Mutational analysis of a minibinder against a CENP-V/GFA domain-containing protein

The target was a bacterial CENP-V/GFA domain-containing protein.

Target sequence: MNEAKTSGEISGRCLCGAVTMTGVPQRPHVEACHCEMCRRWGGGAFLGIQCGADVRFTGEEHIVRYASSDWAERGFCGKCGSNLFYCFTPASNYSFPAGLFDDPGAVTLHEQIFIDEKPAYYSFAEDSVKKTGAEVIEEAKAAGFSFD

Starting binder sequence: GSDEFKDFVFFLLAMGAEDFAAAYALMTLIRLLREARDEDEGRRLLRARAKAFPDDPDMMRAIRRVARKHGYPDSVFDN

A model of the two together, with the target as the first chain:
Amino acid sequence: MNEAKTSGEISGRCLCGAVTMTGVPQRPHVEACHCEMCRRWGGGAFLGIQCGADVRFTGEEHIVRYASSDWAERGFCGKCGSNLFYCFTPASNYSFPAGLFDDPGAVTLHEQIFIDEKPAYYSFAEDSVKKTGAEVIEEAKAAGFSFD
Amino acid sequence: GSDEFKDFVFFLLAMGAEDFAAAYALMTLIRLLREARDEDEGRRLLRARAKAFPDDPDMMRAIRRVARKHGYPDSVFDN
């Protein structure tokens, strides 16, 4: 607990404790992805805290990395199966399931993407920005980017 | 495919405009390197992307990481 607070750092672990992670949330936000890939990956929405590249692990020998695309890896603990992170590999930018942290600090649910893929059996009560996949694409196009 | 796009869009979540530009530049570099016909084309693509971000050490680190993953030595960026 005390070590996690030295520079705004938060610390978490997998279910069995063999892997720990420490990082500083880039924003005081939990972000949600409801897409089919994220739901297949973790059994529900991915509720992530983005920590960027300045992260530290213990137990790295237990981390199994799956290359989900040419630019992303999803990690899990080889001992207990806990999903550990999504990593945008070119920038070494890590997003962690918020539930891995006992105390993630003062974070709020900020944005939900692929809300059009969210199944009907759940909804989050907290205020948040909700975007369909198409809306995310349109935002990127308006900023000058193209995705197919 | 659409899974690759969703995998990339997840990273874009809650980013500022500069973060979008950096991530897009790296994603498009990777796509271009996949389509490169030979090492000379790949080297030109890597050098051009590095020149587009001349005062950005984080971006340069990311570009070098992409190059290494695709089998290019760091010396590609030597003048």
């Amino acid at each position: 607990m005390n070590e996690a607070k030295t520079s705004g750092e938060i610390s978490g672990r997998c279910l069995c404790g063999a892997v720990t992670m420490t990082g500083v949330p880039q924003r005081p936000h939990v972000e949600a992805c409801h897409c089919e890939m994220c739901r297949r990956w973790g059994g529900g929405a991915f509720l992530g805290i983005q920590c960027g590249a300045d992260v530290r692990f213990t137990g790295e020998e237990h981390i199994v990395r799956y290359a989900s695309s040419d630019w992303a890896e999803r990690g899990f603990c080889g001992k207990c199966g806990s999903n550990l992170f999504y990593c945008f590999t070119p920038a070494s930018n890590y997003s962690f399931p918020a539930g891995l942290f006992d105390d993630p600090g003062a974070v709020t649910l900020h944005e939900q993407i692929f809300i059009d893929e969210k199944p009907a059996y759940y909804s989050f009560a907290e205020d948040s920005v909700k975007k369909t996949g198409a809306e995310v694409i349109e935002e990127a196009k308006a900023a000058g980017f193209s995705f197919d | 495919g659409s899974d690759e796009f969703k995998d990339f869009v997840f990273f874009l979540l809650a980013m500022g405009a500069e973060d979008f530009a950096a991530a897009y530049a790296l994603m498009t570099l990777i796509r271009l390197l996949r389509e490169a016909r030979d090492e000379d084309e790949g080297r030109r693509l890597l050098r051009a992307r590095a020149k587009a971000f001349p005062d950005d050490p984080d971006m340069m680190r990311a570009i070098r990481r992409v190059a290494r993953k695709h089998g290019y030595p760091d010396s590609v960026f030597d003048n």

All structures and binding effects described here were predicted by computation, and none was measured experimentally.

Round 1 introduced D7E in helix 1 of the binder, and predicted affinity fell. D7 had formed a salt bridge with target R74 and hydrogen bonds with S68, S69 and Y86. Glutamate kept most of these but lost the bond to S69, suggesting that the same charge on a longer side chain fitted this polar site less well.

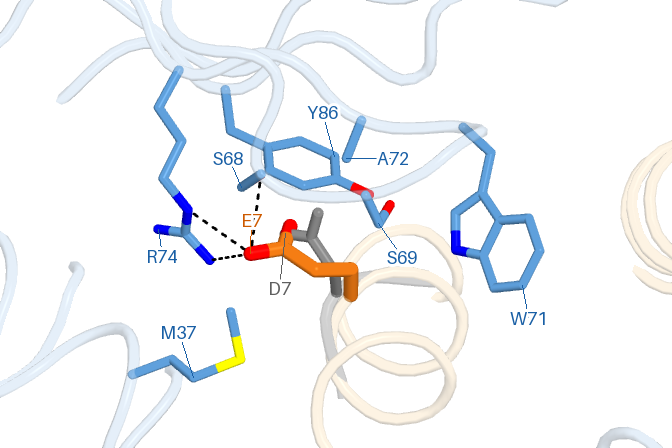
Binder mutation D7E, with the old side chain in gray, the new one in orange and target residues, including S68, S69 and R74, in blue. Each close-up shows one of several predicted models, with close polar atoms joined by dashes; the discussion ignores those that don't recur across predictions.

In round 2, D7H was predicted to bind worse than the starting design. Histidine hydrogen-bonded to the backbone of target S68, but the R74 salt bridge disappeared and the binder shifted. Together, the two substitutions implied that both the charge and the short reach of aspartate mattered.

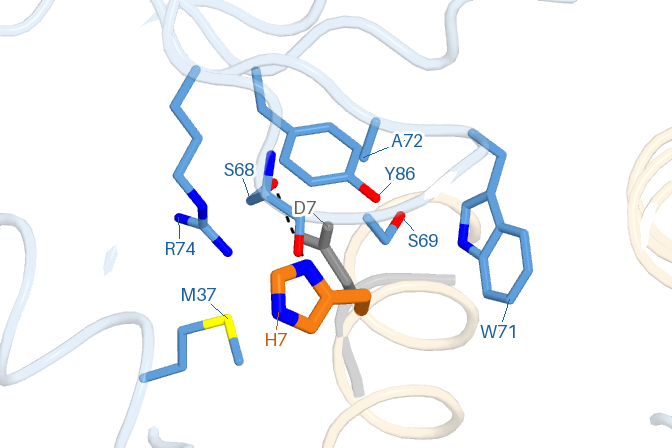
D7H beside target S68, S69 and R74.

Round 3 tested R65I in helix 4, which lowered predicted affinity. Arginine had rested against target P90 and hydrogen-bonded to its backbone. Isoleucine, whose side chain cannot donate a hydrogen bond, only grazed P90, which probably explained the loss.

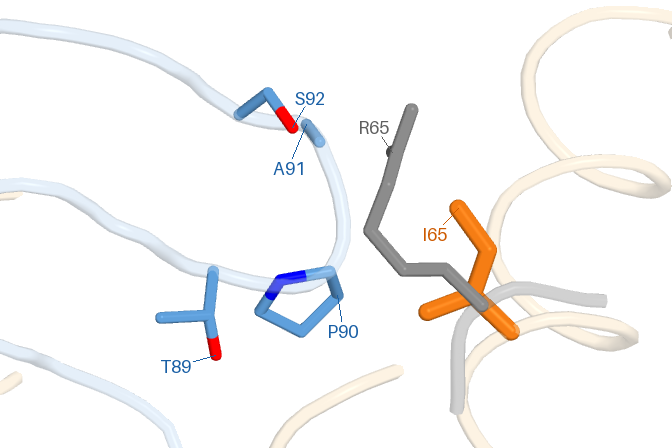
R65I near target P90 and A91.

With F11S in helix 1, round 4 left predicted affinity about the same. Phenylalanine had lain against target Y86, F88 and N93, whereas serine hydrogen-bonded to Y86 and still touched F88. The aromatic ring thus appeared dispensable despite its contacts.

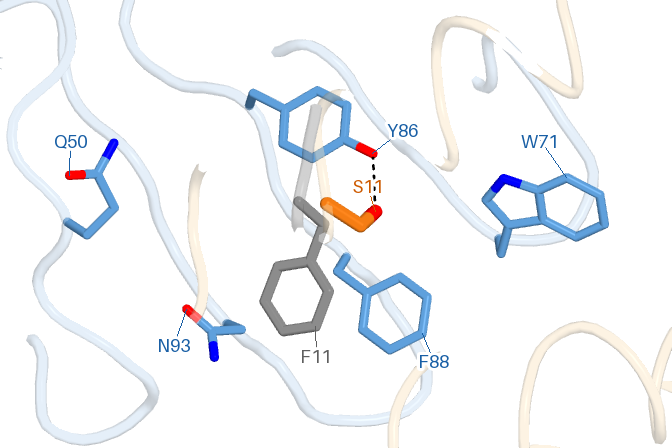
F11S with target Y86, F88 and N93.

The round 5 variant, K6W in helix 1, was predicted to bind more weakly. Lysine had contacted target C35 and F114 and formed a salt bridge with E117. Tryptophan retained only F114, and its larger surface apparently could not replace the charge pair.

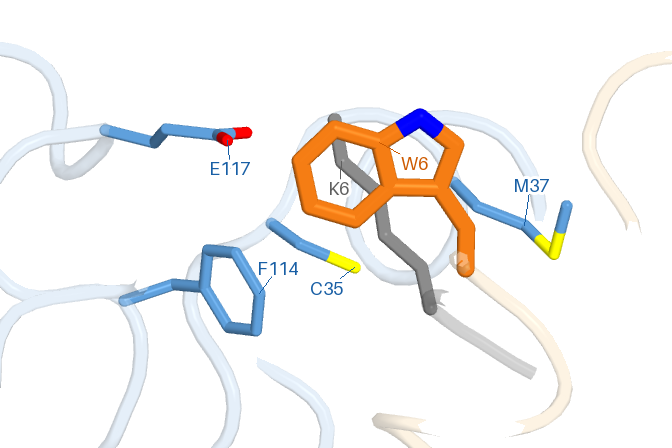
K6W among target C35, F114 and E117.

In round 6, F11A raised predicted affinity sharply and was carried forward as the best design so far. Alanine touched target F88 and made a backbone hydrogen bond with Y86. Nearby, binder K6 gained contact with target M37, and binder D7 with target A72 and Y86. Removing the ring may have let helix 1 settle more comfortably. Serine had produced similar D7 contacts without benefit, however, so alanine's nonpolar character or greater helix propensity probably contributed too.

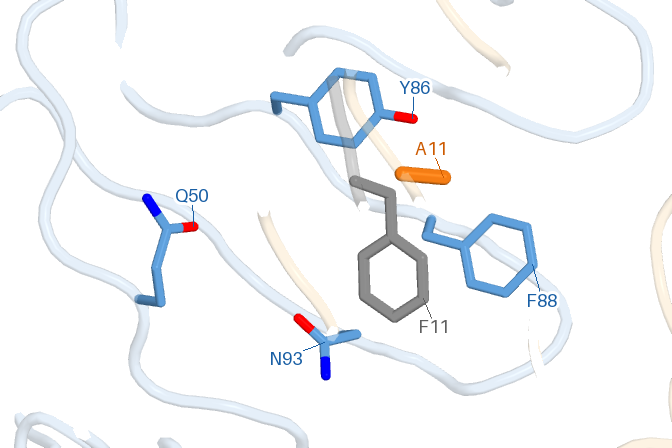
F11A beside target Y86, F88 and N93.

Round 7 added R34H, in helix 2, to the F11A design, with little change in predicted affinity. A salt bridge with target D70 became a hydrogen bond to the same residue, so either polar interaction seemed adequate. The mutation was not kept.

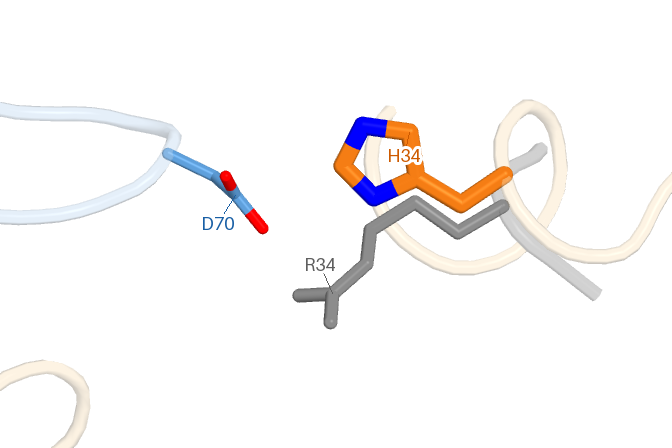
R34H next to target D70.

Predicted affinity held steady in round 8 with A21V in helix 2. Alanine had only brushed target F147, and valine made similarly marginal contact with A143 and F147, presumably burying too little extra surface to matter.

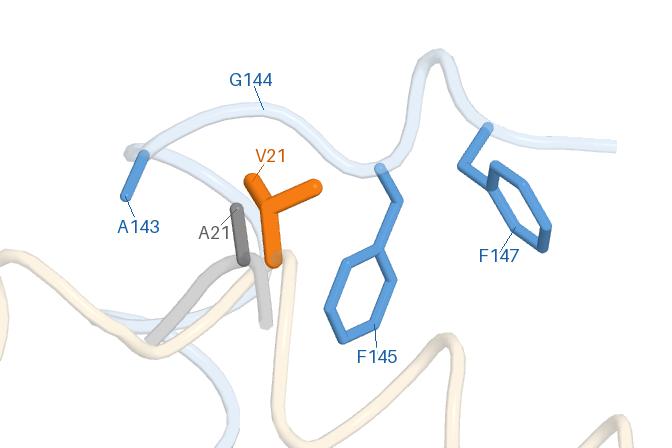
A21V near target A143 and F147.

In round 9, the helix 2 variant R31Y was predicted to bind about as well as the best design so far. Both side chains lay against target W71, and tyrosine offered no evident advantage over arginine as a partner for that ring.

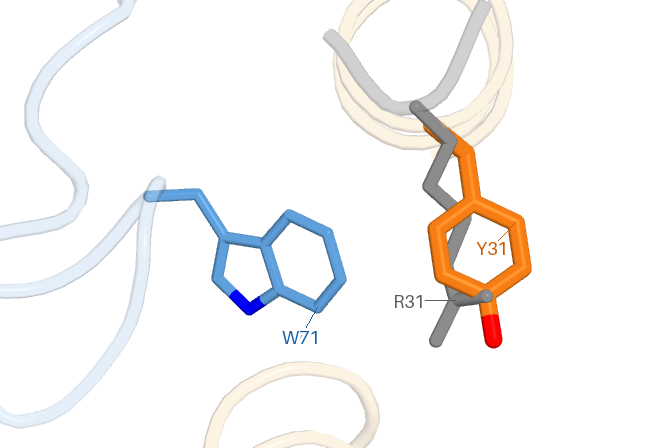
R31Y alongside target W71.

Round 10 brought Y24A, also in helix 2, and predicted affinity was essentially unchanged. In the F11A design, tyrosine had only skimmed target K141. Alanine contacted target F145, as did binder F8, while binder A25 and F53 lost contact with target F147. These gains and losses may have offset each other.

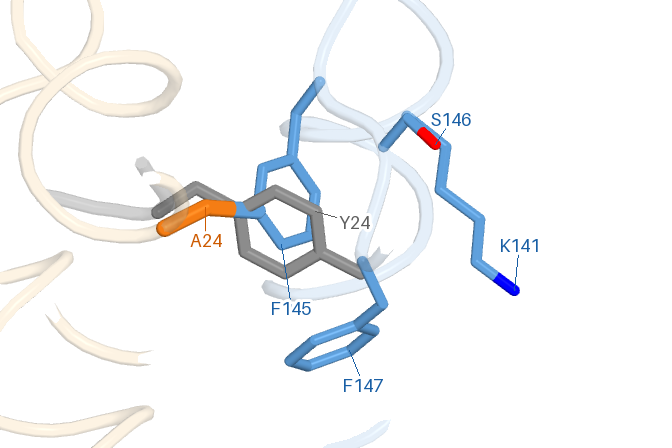
Y24A with target K141, F145 and F147.

For D3L in helix 1, tested in round 11, predicted affinity fell. Aspartate had touched target M37 while lying near the negatively charged E36. Leucine kept the M37 contact and removed the potential repulsion, although binder K6 lost its own contact with that methionine. The contacts did not clearly explain the decline.

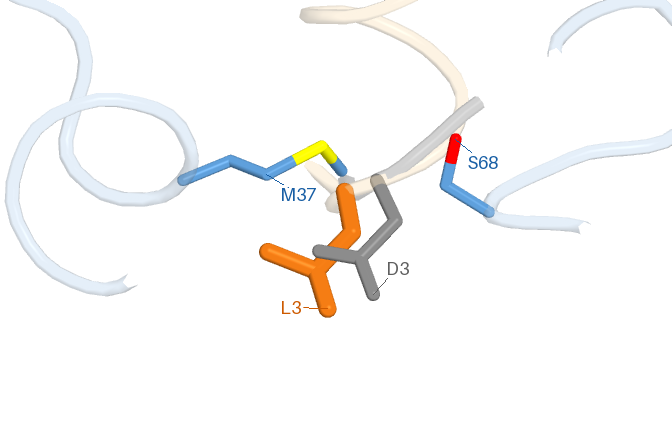
D3L near target M37 and S68.

The round 12 variant, L13V in helix 1, was predicted to bind more tightly, making F11A/L13V the best design so far. Leucine had contacted target E31, E111 and I113. Valine kept E31 and I113 and exchanged E111 for V136, while binder I30 gained contact with target D70. Trading a charged neighbor for a hydrophobic one plausibly suited this compact, nonpolar side chain.

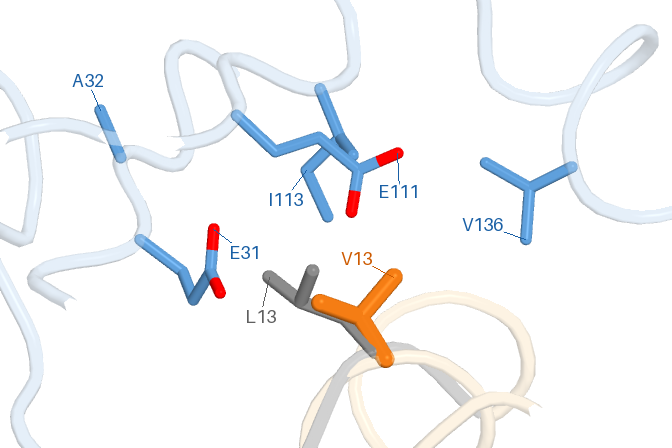
L13V among target E31, E111, I113 and V136.

Round 13 placed F10P in helix 1, and predicted affinity fell steeply. Phenylalanine had occupied a largely hydrophobic site formed by target C33, C38, F46, Y86 and S95, of which proline reached only Y86. Besides vacating the site, proline may have distorted the helix, since it lacks the backbone amide hydrogen used in helical hydrogen bonding.

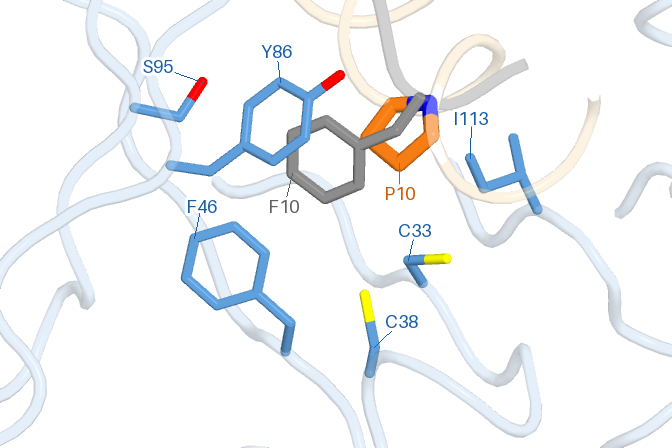
F10P with target C33, C38, F46, Y86 and S95.

In round 14, T28S in helix 2 made no appreciable difference to predicted affinity. Threonine had lightly touched target F147, whereas serine hydrogen-bonded to D148. A bond to this terminal residue, which is likely to be mobile, may have been worth little, and binder R65 also lost its close contact with target P90.

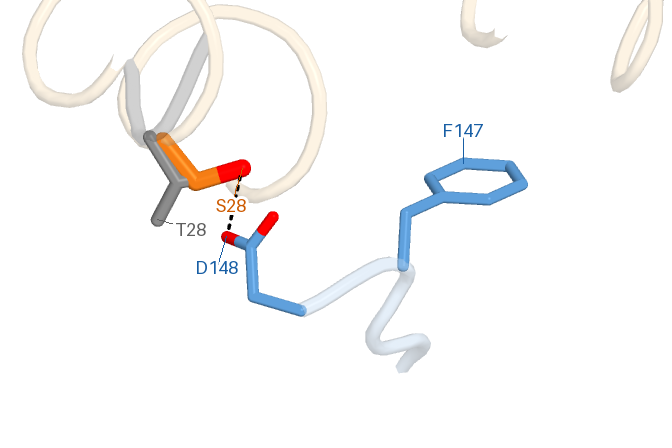
T28S beside target F147 and D148.

With G16E, in the loop after helix 1, the round 15 design was predicted to bind far worse. Glutamate formed a salt bridge with target R27, which glycine had scarcely contacted. However, binder V13 lost contact with target V136, and binder M15 with target A91 and N93. The loop may have needed glycine's conformational freedom to hold these neighbors in place.

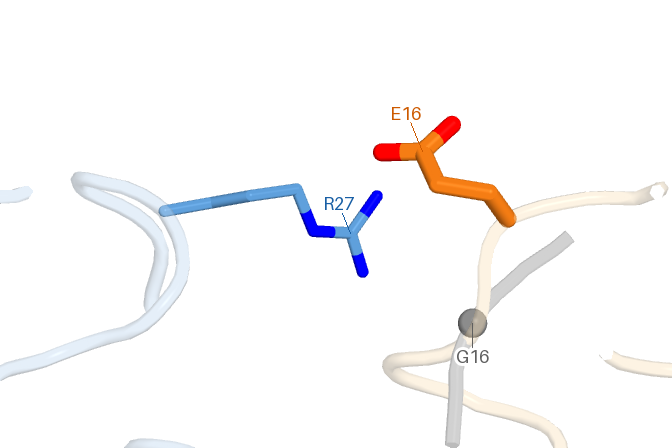
G16E next to target R27.

Round 16 examined F10H, and predicted affinity dropped. Histidine preserved contact with target F46 and Y86 but lost C33, C38 and S95. Its smaller, more polar ring appeared to be an incomplete substitute for phenylalanine, though less damaging than proline.

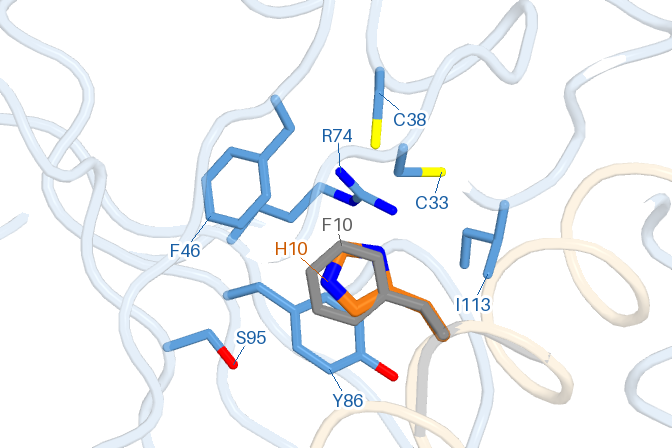
F10H among target C33, C38, F46, Y86 and S95.

In round 17, K6I caused a large fall in predicted affinity. Isoleucine kept the contacts with target C35 and F114 and added M37, but could not form the E117 salt bridge. Tryptophan had lost the same bridge, pointing to a need for lysine's charge. In both variants, a new salt bridge between binder E18 and target R27 failed to compensate.

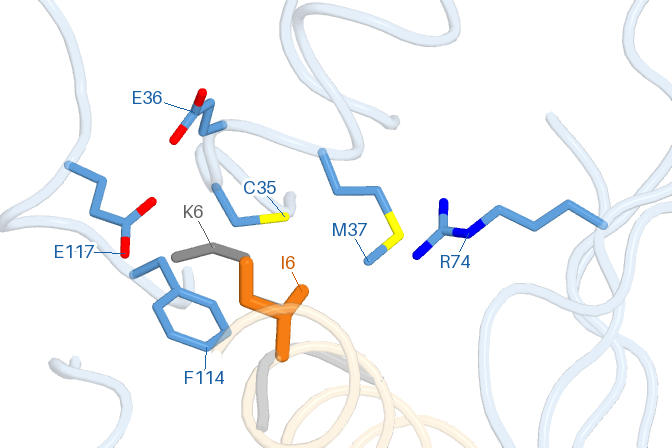
K6I with target C35, M37, F114 and E117.

Predicted affinity stayed about level in round 18 with V66P in helix 4. Valine's contact with target P90 dwindled to a light touch, while target F147 gained binder R49 and A52 as neighbors and lost binder Y24. Close contact at position 66 therefore seemed nonessential.

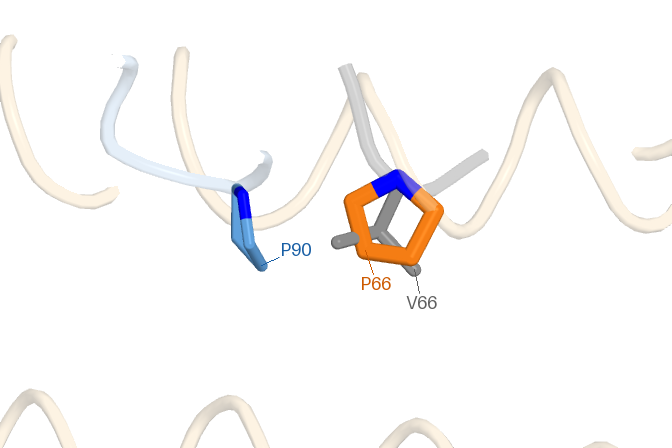
V66P near target P90.

Round 19 tested L26M in helix 2, which was predicted to bind more weakly. Methionine retained leucine's contacts with target F88 and P90 and also reached A91, so the contacts alone did not account for the result. Immobilizing a more flexible side chain may have carried a cost.

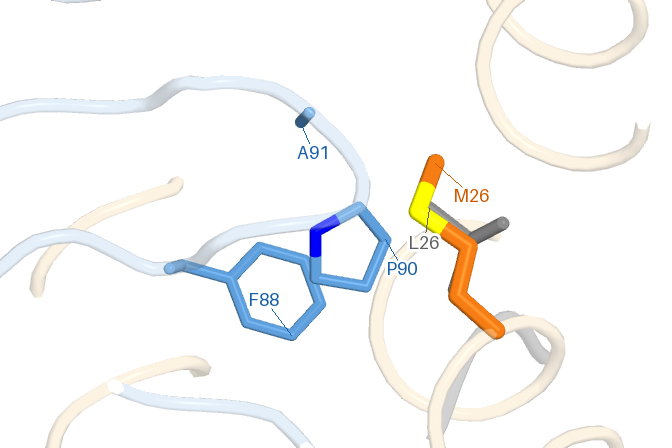
L26M beside target F88, P90 and A91.

The best design overall was F11A/L13V, which had a confidently modelled interface and was predicted to bind far better than the starting design.

Final binder sequence: GSDEFKDFVFALVAMGAEDFAAAYALMTLIRLLREARDEDEGRRLLRARAKAFPDDPDMMRAIRRVARKHGYPDSVFDN

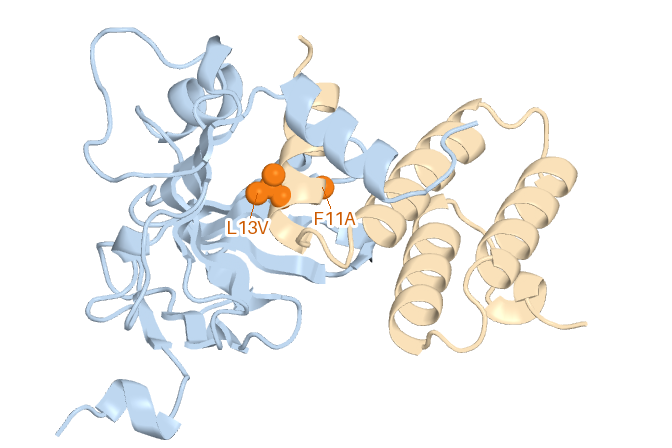
The final complex, with the target in pale blue, the binder in pale orange and the side chains changed by F11A/L13V as orange spheres.

Overall, the predictions favored a binder anchored through helix 1, with lysine at position 6 to pair with target E117, aspartate at 7 to engage target S68, S69 and R74, and phenylalanine at 10 to fill the site around target F46 and Y86. Beside these anchors they favored compact nonpolar residues, namely alanine at 11 against target F88 and valine at 13 against target I113 and V136. They also favored keeping binder D3 and G16, along with binder L26 and R65 around target P90. The substitutions tried at binder positions 21, 24, 28, 31, 34 and 66 made little difference. The predictions argued against removing the anchoring charges, lengthening the acidic side chain at 7, placing proline or histidine at 10, or exchanging the loop glycine for glutamate, even when such changes created new contacts.